# Swapping residues in a nanobody against dynein light chain

The target is dynein light chain from sordariomyceta: MPGQNEKEAVPSKDQVDAQVKSADMSDEMQQEAIEIAQEAMLKFNIEKDIAQHIKKTFDDRKGPTWHCIVGRNFGSFVTHETKHFIYFYLGHCAILLFKTQ

The starting nanobody, numbered sequentially rather than by an antibody scheme, is: QVQLVESGGGLVQAGGSLRLSCAASGLVFRIGLMAWFRRAPGKEREFVAAINLNFGVTYYADSVKGRFTISRDHAKNTVSLQMNSLRPEDTAVYYCAAKGRRSRRAGLDEESFDYWGQGTRVTVSA

A model of the two together, with the target as the first chain:
Amino acid sequence: MPGQNEKEAVPSKDQVDAQVKSADMSDEMQQEAIEIAQEAMLKFNIEKDIAQHIKKTFDDRKGPTWHCIVGRNFGSFVTHETKHFIYFYLGHCAILLFKTQ
Amino acid sequence: QVQLVESGGGLVQAGGSLRLSCAASGLVFRIGLMAWFRRAPGKEREFVAAINLNFGVTYYADSVKGRFTISRDHAKNTVSLQMNSLRPEDTAVYYCAAKGRRSRRAGLDEESFDYWGQGTRVTVSA
Repeated sequence: MPGQNEKEAVPSKDQVDAQVKSADMSDEMQQEAIEIAQEAMLKFNIEKDIAQHIKKTFDDRKGPTWHCIVGRNFGSFVTHETKHFIYFYLGHCAILLFKTQ
Repeated sequence: QVQLVESGGGLVQAGGSLRLSCAASGLVFRIGLMAWFRRAPGKEREFVAAINLNFGVTYYADSVKGRFTISRDHAKNTVSLQMNSLRPEDTAVYYCAAKGRRSRRAGLDEESFDYWGQGTRVTVSA
């Protein structure tokens, strides 16, 4: 594909310390979740704003209804749609992202 | 009312290492993200590395991945850039930059950053 924009001064996802702790989600969608979270952390510094950005982006791209929690230390127990759950860390930030009907 | 001061620049042989520091002062609580940029002779300023100060998430330009490490020191409001395996093409003036906590500007373009230091020169000889 001619004109494909390649990496220059833009951050690469390969350099971000992402640790997937638990997932029921395709590899492609897991990578998309990590990328959207990286983008959110460039724009926002507050957990609520980061979570809102991730949730809204996934709703727009994948259809409602997604839920996102962002923080450092939390317990969770949720019911989710099959193949639509990821729990991961970026740096010291824990991110839970899942879909319900 | 945020001041950024870089230090640690100098002359180093190719393959060597150098550590830059950026000290932030003034209303430092307003800073959410800190970054390093560089300007080589005759070129535009380009992004090198950034760190989100709340969560410690780091970002790197492809040209420096695996060689440079950005880190922070909470006690001194200081961000450092450890530069290893230096090459002559790393020769540049290195600038510290910061983005406010409430900034909603996306990306790592220089226009997205609110505060800038004066720069520190790094020269890598063959």

All structures and binding effects here are inferred by computation, not observed in experiments.

## p.Ala106Trp

What does p.Ala106Trp do in the binder's CDR3 loop? Predicted affinity stays about level, so the starting design remains the incumbent, the best so far. Ala106 rests against target Lys43, and the much larger tryptophan also reaches target Phe44. The pose shifts and binder Thr58 gains a backbone hydrogen bond to target Asp17, but the added contacts bring no net benefit.

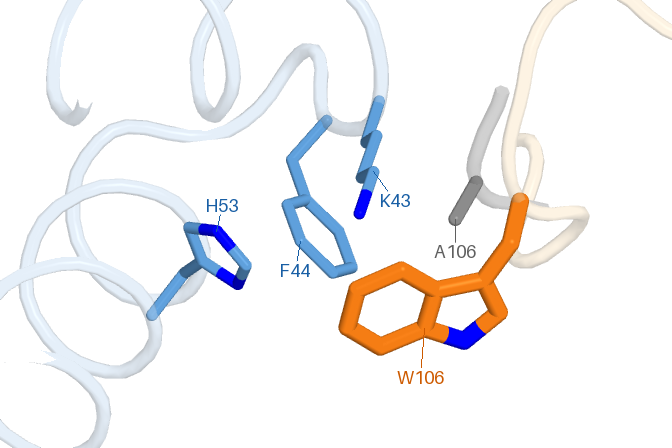
The p.Ala106Trp swap, with the old side chain gray, the new one orange, and target Lys43, Phe44 and His53 blue. The close-ups each come from a single predicted structure, whose polar contacts are dashed; a bond that most other predictions lack is treated as absent in the text.

## p.Gly32Asp and p.Asn52Asp

How do p.Gly32Asp in CDR1 and p.Asn52Asp in CDR2 fare together? The pair is inferior by the score and is dropped. Gly32 only grazes target Asn45, while Asn52 hydrogen-bonds to the backbone of target Met41. The variant cannot be placed reliably. Aspartate lacks asparagine's hydrogen-bond donor, which may matter, but either swap could be responsible.

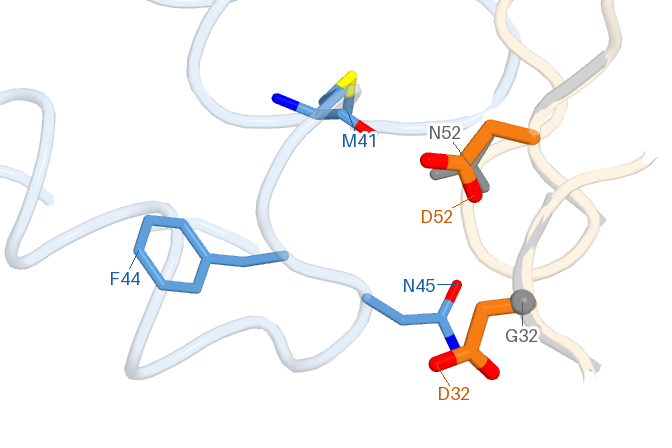
The p.Asn52Asp and p.Gly32Asp swaps near target Met41, Phe44 and Asn45.

## p.Asn54Val and p.Phe55Tyr

What follows from p.Asn54Val and p.Phe55Tyr in CDR2? Predicted affinity decreases, and the incumbent stays. Asn54 hydrogen-bonds to the target's Arg72 and Asn45 backbone. Phe55 sits in a pocket of target Met41, Glu47, Ile50, Arg72 and Cys93, its backbone bonded to that of His92. Valine removes a polar amide and tyrosine adds a hydroxyl, but with no dependable pose for the pair, the cause is unresolved.

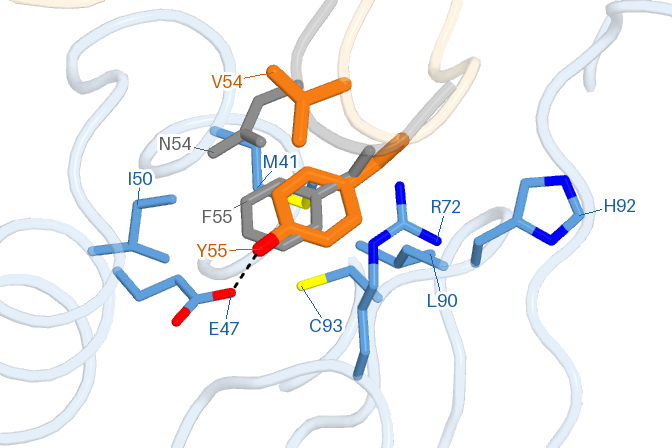
The p.Phe55Tyr and p.Asn54Val swaps with target Met41, Glu47, Ile50, Arg72 and His92.

## p.Leu33Ile

Does moving a methyl branch in CDR1, with p.Leu33Ile, matter? It does: the variant is superior by the score and becomes the incumbent. Both side chains touch target Leu42. Elsewhere, binder Phe55 now meets target Asn45, and binder Thr58 bonds to target Asp17 through backbone and side chain. Isoleucine may therefore help indirectly, by changing how CDR2 settles.

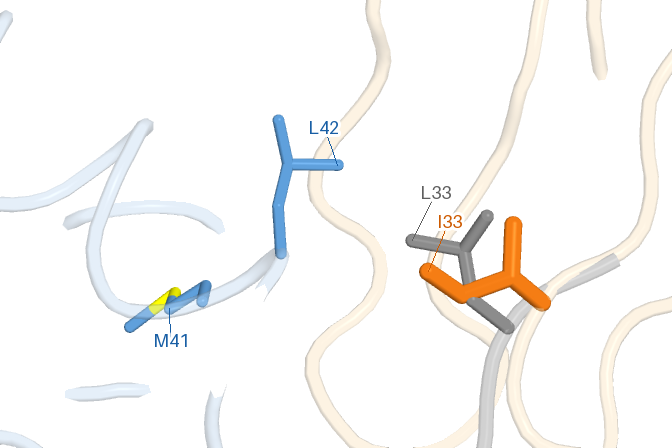
The p.Leu33Ile swap beside target Met41 and Leu42.

## p.Ala106Leu

How does CDR3 respond to p.Ala106Leu? Predicted affinity decreases sharply, so alanine stays. Its contact with target Lys43 gives way to an uncertain pose. Bulk alone is a poor explanation, since the larger tryptophan is tolerated in the starting design, and the contacts do not account for the difference.

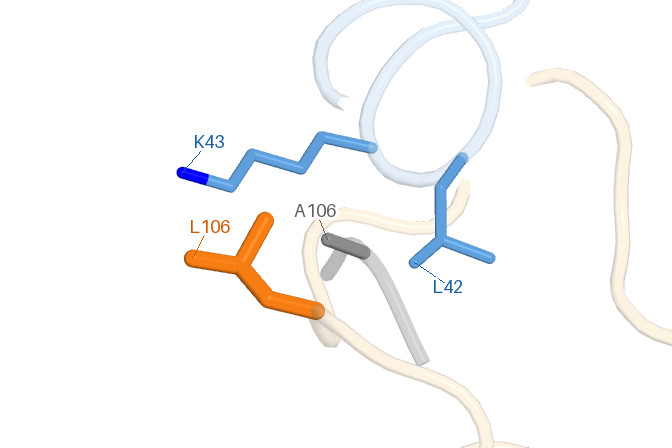
The p.Ala106Leu swap beside target Leu42 and Lys43.

## p.Gly56Asp and p.Ala106Leu

What if p.Gly56Asp in CDR2 accompanies p.Ala106Leu? This step is inferior to the incumbent by the score, and neither swap is kept. Gly56 brushes target Asp17 and His92, and Ala106 touches target Lys43, whereas the variant has no trustworthy placement. A new carboxylate might repel Asp17, but Leu106 is already costly alone, so the aspartate cannot be blamed.

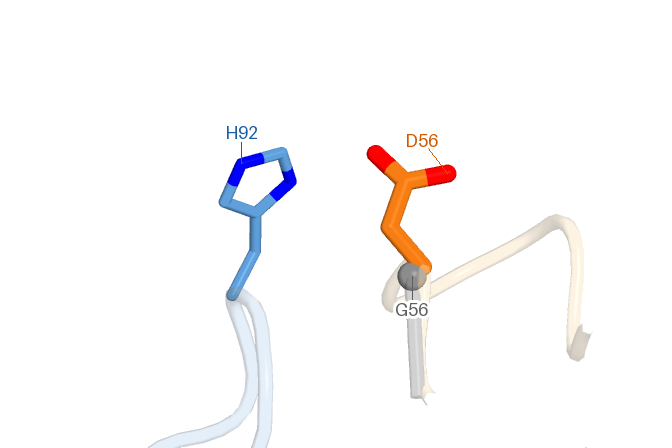
The p.Gly56Asp swap next to target His92.

## p.Asn54Glu and p.Tyr59Phe

Where do p.Asn54Glu and p.Tyr59Phe, both in CDR2, lead? To a decrease in predicted affinity, which leaves the incumbent in place. Asn54 bonds to target Asn45 and Arg72, while Tyr59 lies against target Gln38 and Leu42 and bonds to the Gln38 backbone. The new pose is uncertain. Either glutamate's extra length and charge or the missing tyrosine hydroxyl could disturb these bonds.

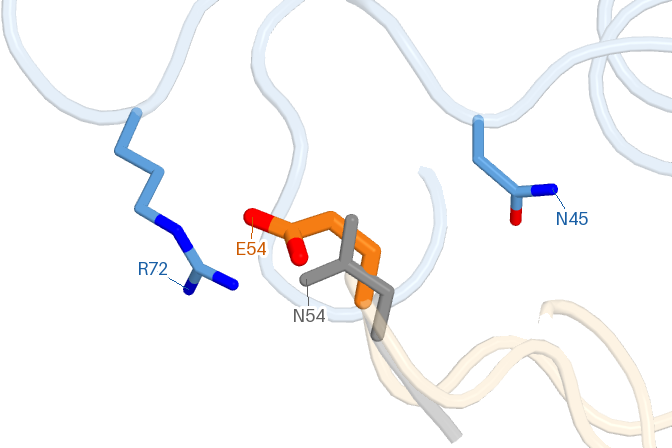
The p.Asn54Glu swap with target Asn45 and Arg72.

## p.Val57Arg and p.Thr58Glu

What happens when p.Val57Arg and p.Thr58Glu put charges into CDR2? The variant is far inferior by the score and is discarded. Val57 nestles against target Met41 and Leu90, and Thr58 bonds to target Asp17. No convincing pose emerges after the swaps. Arginine plausibly suits that greasy patch poorly, and glutamate may repel Asp17, though this step cannot separate the effects.

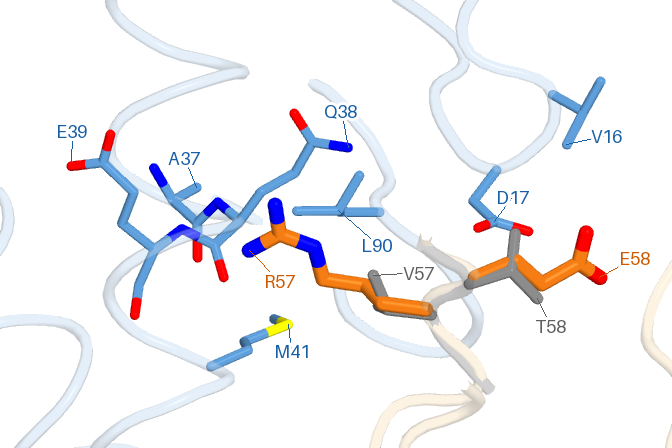
The p.Val57Arg and p.Thr58Glu swaps near target Val16, Asp17, Gln38, Met41 and Leu90.

## p.Phe55Asn

What is the effect of trading a ring for an amide in CDR2, with p.Phe55Asn? Predicted affinity decreases greatly, and the swap is rejected. Phenylalanine contacts target Met41, Asn45, Glu47, Ile50 and Cys93, whereas the asparagine variant cannot be positioned with confidence. A small polar side chain probably leaves this partly hydrophobic pocket underfilled.

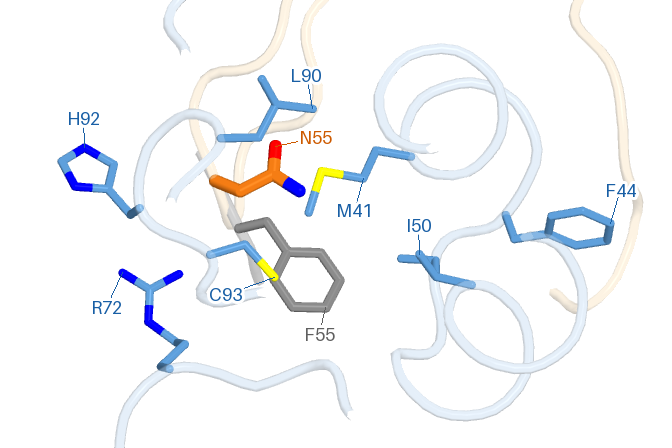
The p.Phe55Asn swap among target Met41, Ile50, Arg72, His92 and Cys93.

## p.Phe55Trp and p.Gly56Leu

How does CDR2 take the added bulk of p.Phe55Trp and p.Gly56Leu? Predicted affinity increases, and both enter the incumbent. Trp55 keeps the contacts with target Met41, Glu47, Ile50 and Cys93 and the backbone bond to His92. It also presses against target Arg72 and His92 and bonds to the Asn45 backbone. Leu56 leans on His92, which glycine only skims. Fuller coverage of the pocket and its rim is a likely reason, although neither swap can take sole credit.

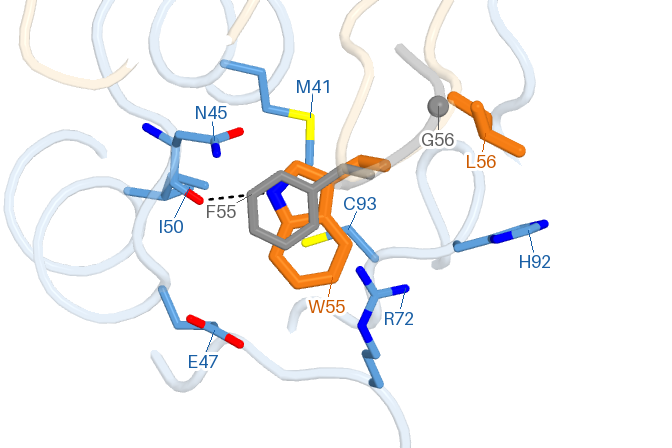
The p.Phe55Trp and p.Gly56Leu swaps with target Met41, Asn45, Glu47, Ile50, Arg72, His92 and Cys93.

## p.Asn54Ile

What does making a CDR2 residue nonpolar, with p.Asn54Ile, change? The score barely moves, and asparagine is retained. Isoleucine gives up the side-chain hydrogen bonds to target Asn45 and Arg72, but rests against Asn45 and preserves the backbone bond to Arg72. The new packing may offset the lost polar contacts.

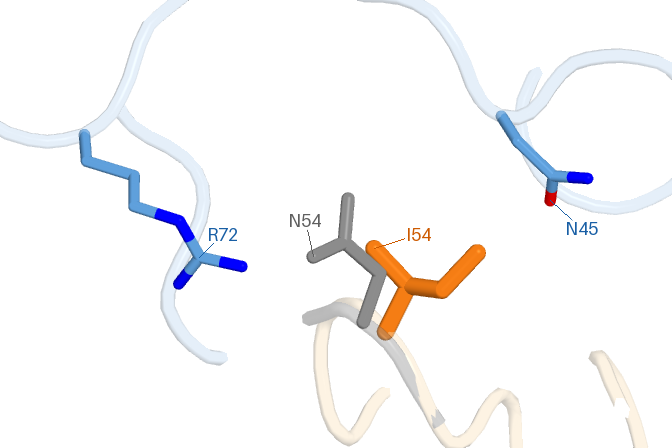
The p.Asn54Ile swap beside target Asn45 and Arg72.

## p.Asn54Ile and p.Arg104Ser

And if p.Asn54Ile is paired with p.Arg104Ser in CDR3? Predicted affinity is essentially unchanged, so the incumbent stands. Ile54 again touches target Asn45 and keeps its backbone bond to target Arg72. In the incumbent, Arg104 scarcely reaches target Lys43 and Phe44, and serine makes no lasting contact, so there seems little to lose there.

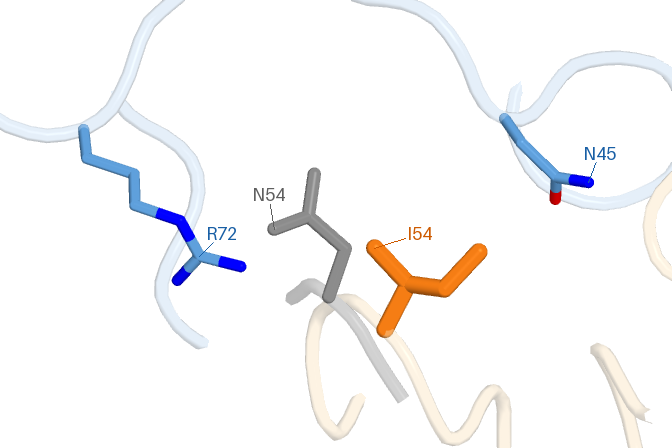
The p.Asn54Ile swap in this variant, with target Asn45 and Arg72.

## p.Lys99Arg and p.Arg101Leu

What comes of p.Lys99Arg and p.Arg101Leu in CDR3? By the score the pair is superior, and it is carried forward. Lys99 and Arg101 make only glancing contact with target Leu42 and Asn45, respectively. Now Arg99 hydrogen-bonds to the Leu42 backbone and Leu101 lies against Asn45. Arginine's reach and leucine's compact nonpolar shape may both help, in unknown shares.

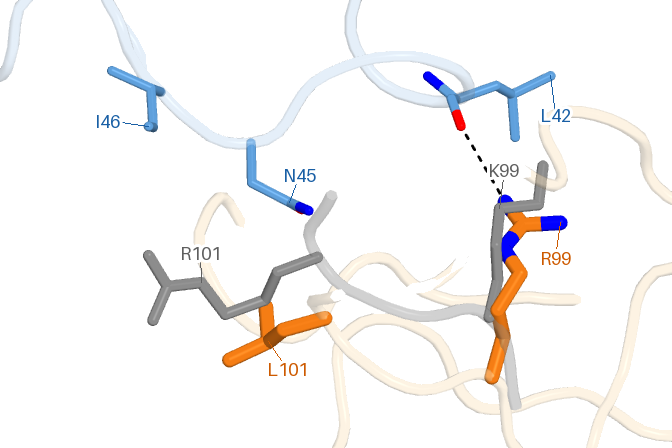
The p.Arg101Leu and p.Lys99Arg swaps near target Leu42, Asn45 and Ile46.

## p.Asn54Asp

How does a negative charge in CDR2, from p.Asn54Asp, compare? It roughly ties with the incumbent and is not adopted. Asn54 bonds to target Arg72 through both backbone and side chain, while aspartate keeps only the backbone bond. No salt bridge appears despite the opposite charges. Binder Trp55 gains contact with target Gly71, which may compensate.

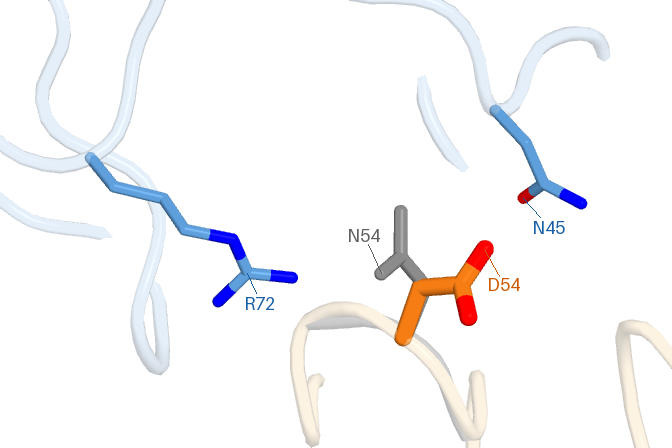
The p.Asn54Asp swap beside target Asn45 and Arg72.

## p.Thr58Arg

What about a positive charge in CDR2, from p.Thr58Arg? Predicted affinity increases, giving a new incumbent. Threonine hydrogen-bonds to target Asp17. Arginine keeps the backbone bond and forms a salt bridge with that residue, while adding a backbone bond to target Gln15 and contact with Val16. A long, positive side chain appears to complement this acidic loop.

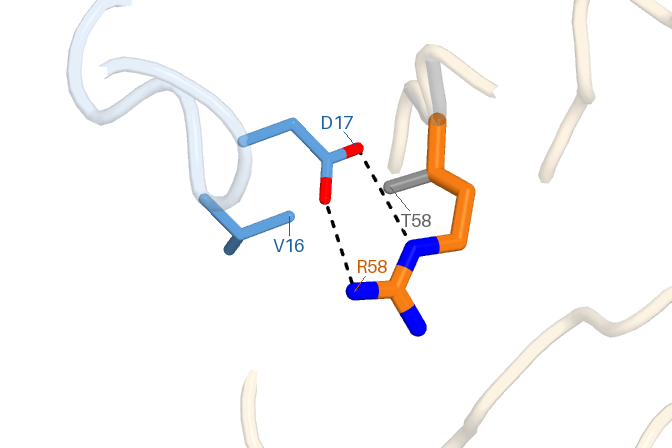
The p.Thr58Arg swap with target Val16 and Asp17.

## p.Trp55Tyr and p.Arg99Lys

How do p.Trp55Tyr in CDR2 and p.Arg99Lys in CDR3 perform? They are inferior by the score, and both are set aside. Tyrosine retains most pocket contacts and hydrogen-bonds to target Glu47, but loses target Ile50. Lys99 still bonds to the backbone of target Leu42, and binder Lys65 gains a bond to that of target Asp14. Poorer filling of the pocket is a plausible cause, although the lysine may contribute.

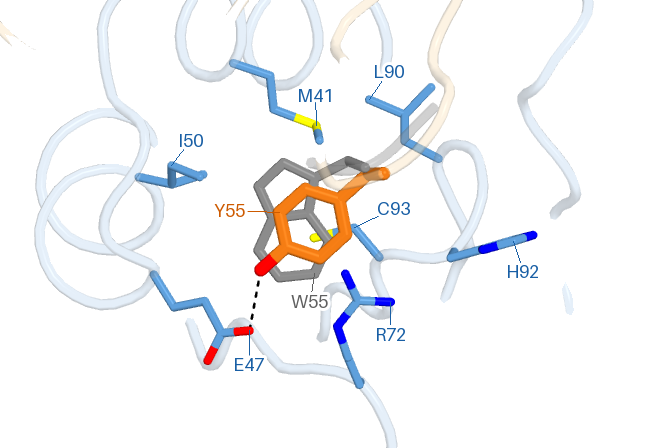
The p.Trp55Tyr swap among target Met41, Glu47, Ile50, Arg72 and His92.

## p.Ala106Gly and p.Glu111Asp

What does trimming CDR3 side chains with p.Ala106Gly and p.Glu111Asp do? Predicted affinity holds about steady, and the incumbent is unchanged. Alanine rests on target Lys43, whereas glycine only brushes it and Leu42. Binder residue 111 has no persistent target contact in either form. The alanine methyl thus seems to contribute little.

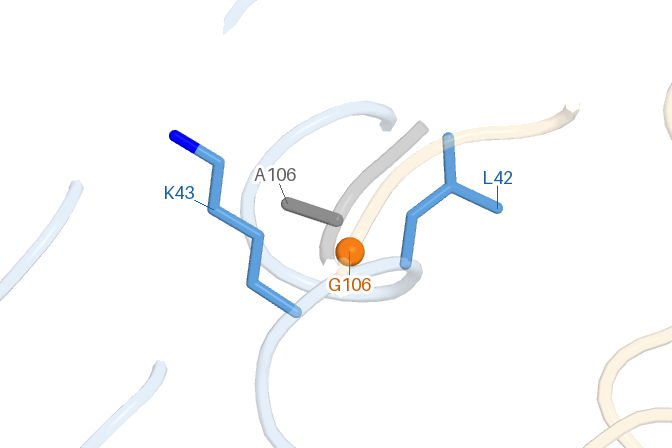
The p.Ala106Gly swap near target Leu42 and Lys43.

## p.Arg58Leu

What results when p.Arg58Leu makes this CDR2 position hydrophobic? Predicted affinity decreases steeply, so arginine stays. Leucine touches target Asp17 and keeps the backbone bond to it, but the salt bridge, the bond to target Gln15 and the contact with Val16 disappear. A new contact between binder Trp55 and target Gly71 does not make up the loss. This single swap suggests that arginine's charge and reach matter.

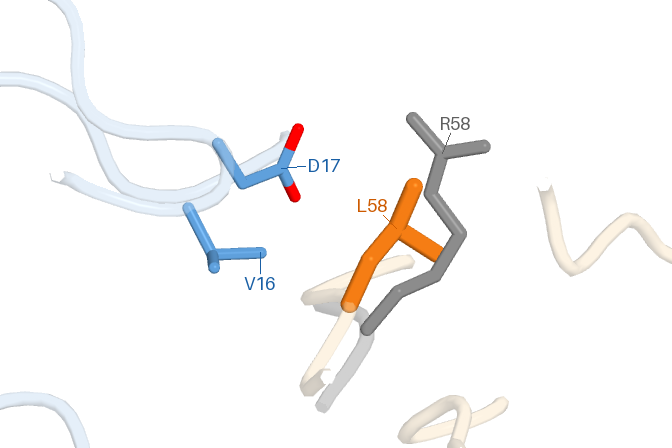
The p.Arg58Leu swap beside target Val16 and Asp17.

## p.Arg58Glu and p.Leu108Val

How does the design fare with p.Arg58Glu in CDR2 and p.Leu108Val in CDR3? It is far inferior by the score, and neither swap is retained. Glutamate loses arginine's contacts and puts a like charge near target Asp17. Valine still touches target Leu42, as leucine does. The pose shifts, and binder Tyr59 gains a bond to the Leu42 backbone. Exchanging a salt bridge for repulsion is the likelier cause, though the valine is not tested alone.

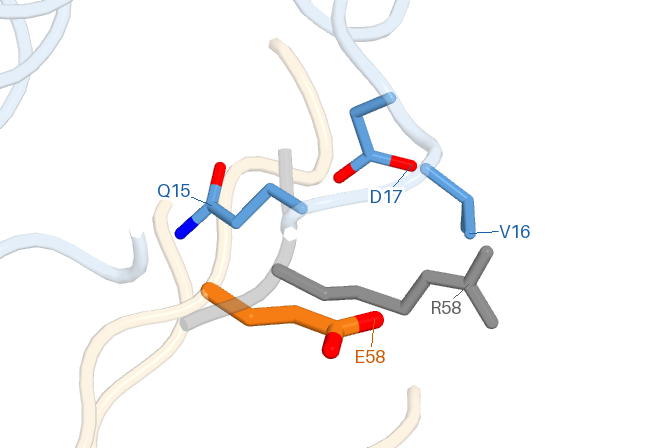
The p.Arg58Glu swap with target Gln15, Val16 and Asp17.

## The resulting design

The overall best carries p.Leu33Ile, p.Phe55Trp, p.Gly56Leu, p.Thr58Arg, p.Lys99Arg and p.Arg101Leu. It is far superior to the start by the score, and its interface is predicted with confidence.

Its sequence is: QVQLVESGGGLVQAGGSLRLSCAASGLVFRIGIMAWFRRAPGKEREFVAAINLNWLVRYYADSVKGRFTISRDHAKNTVSLQMNSLRPEDTAVYYCAARGLRSRRAGLDEESFDYWGQGTRVTVSA

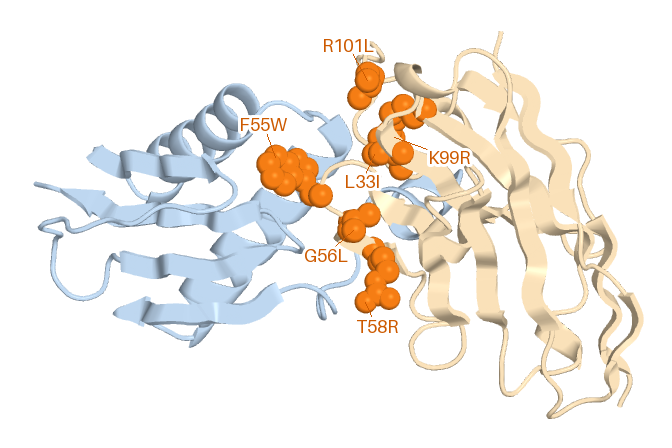
The whole final complex, with the target pale blue, the binder pale orange and side chains that differ from the start as orange spheres.

## What this target wants from a binder

The predictions favor an interface centered on CDR2. Binder position 55 wants a large aromatic side chain for the pocket of target Met41, Glu47, Ile50, Arg72, His92 and Cys93, and tryptophan together with Leu56 does best among those tried. Position 58 favors arginine, which pairs with target Asp17 and reaches along the loop to Gln15.

Around these, the modelled interface uses nonpolar contacts: binder Val57 on target Met41 and Leu90, binder Ile33, Tyr59 and Leu108 on target Leu42, and binder Leu101 on target Asn45. Hydrogen-bond donors at binder Asn52, Tyr59 and Arg99 engage the target's backbone, although their individual worth is not isolated. Binder position 54 is more permissive, accepting isoleucine or aspartate with its backbone bond intact.

The predictions argue most clearly against asparagine at binder position 55 and leucine at 58 or 106. Glutamate at 58 and tyrosine at 55 lose in every pairing tried, and charges at 52 or 57 are suspect on weaker evidence from paired swaps. Extra contact alone, as with tryptophan at 106, does not ensure higher predicted affinity.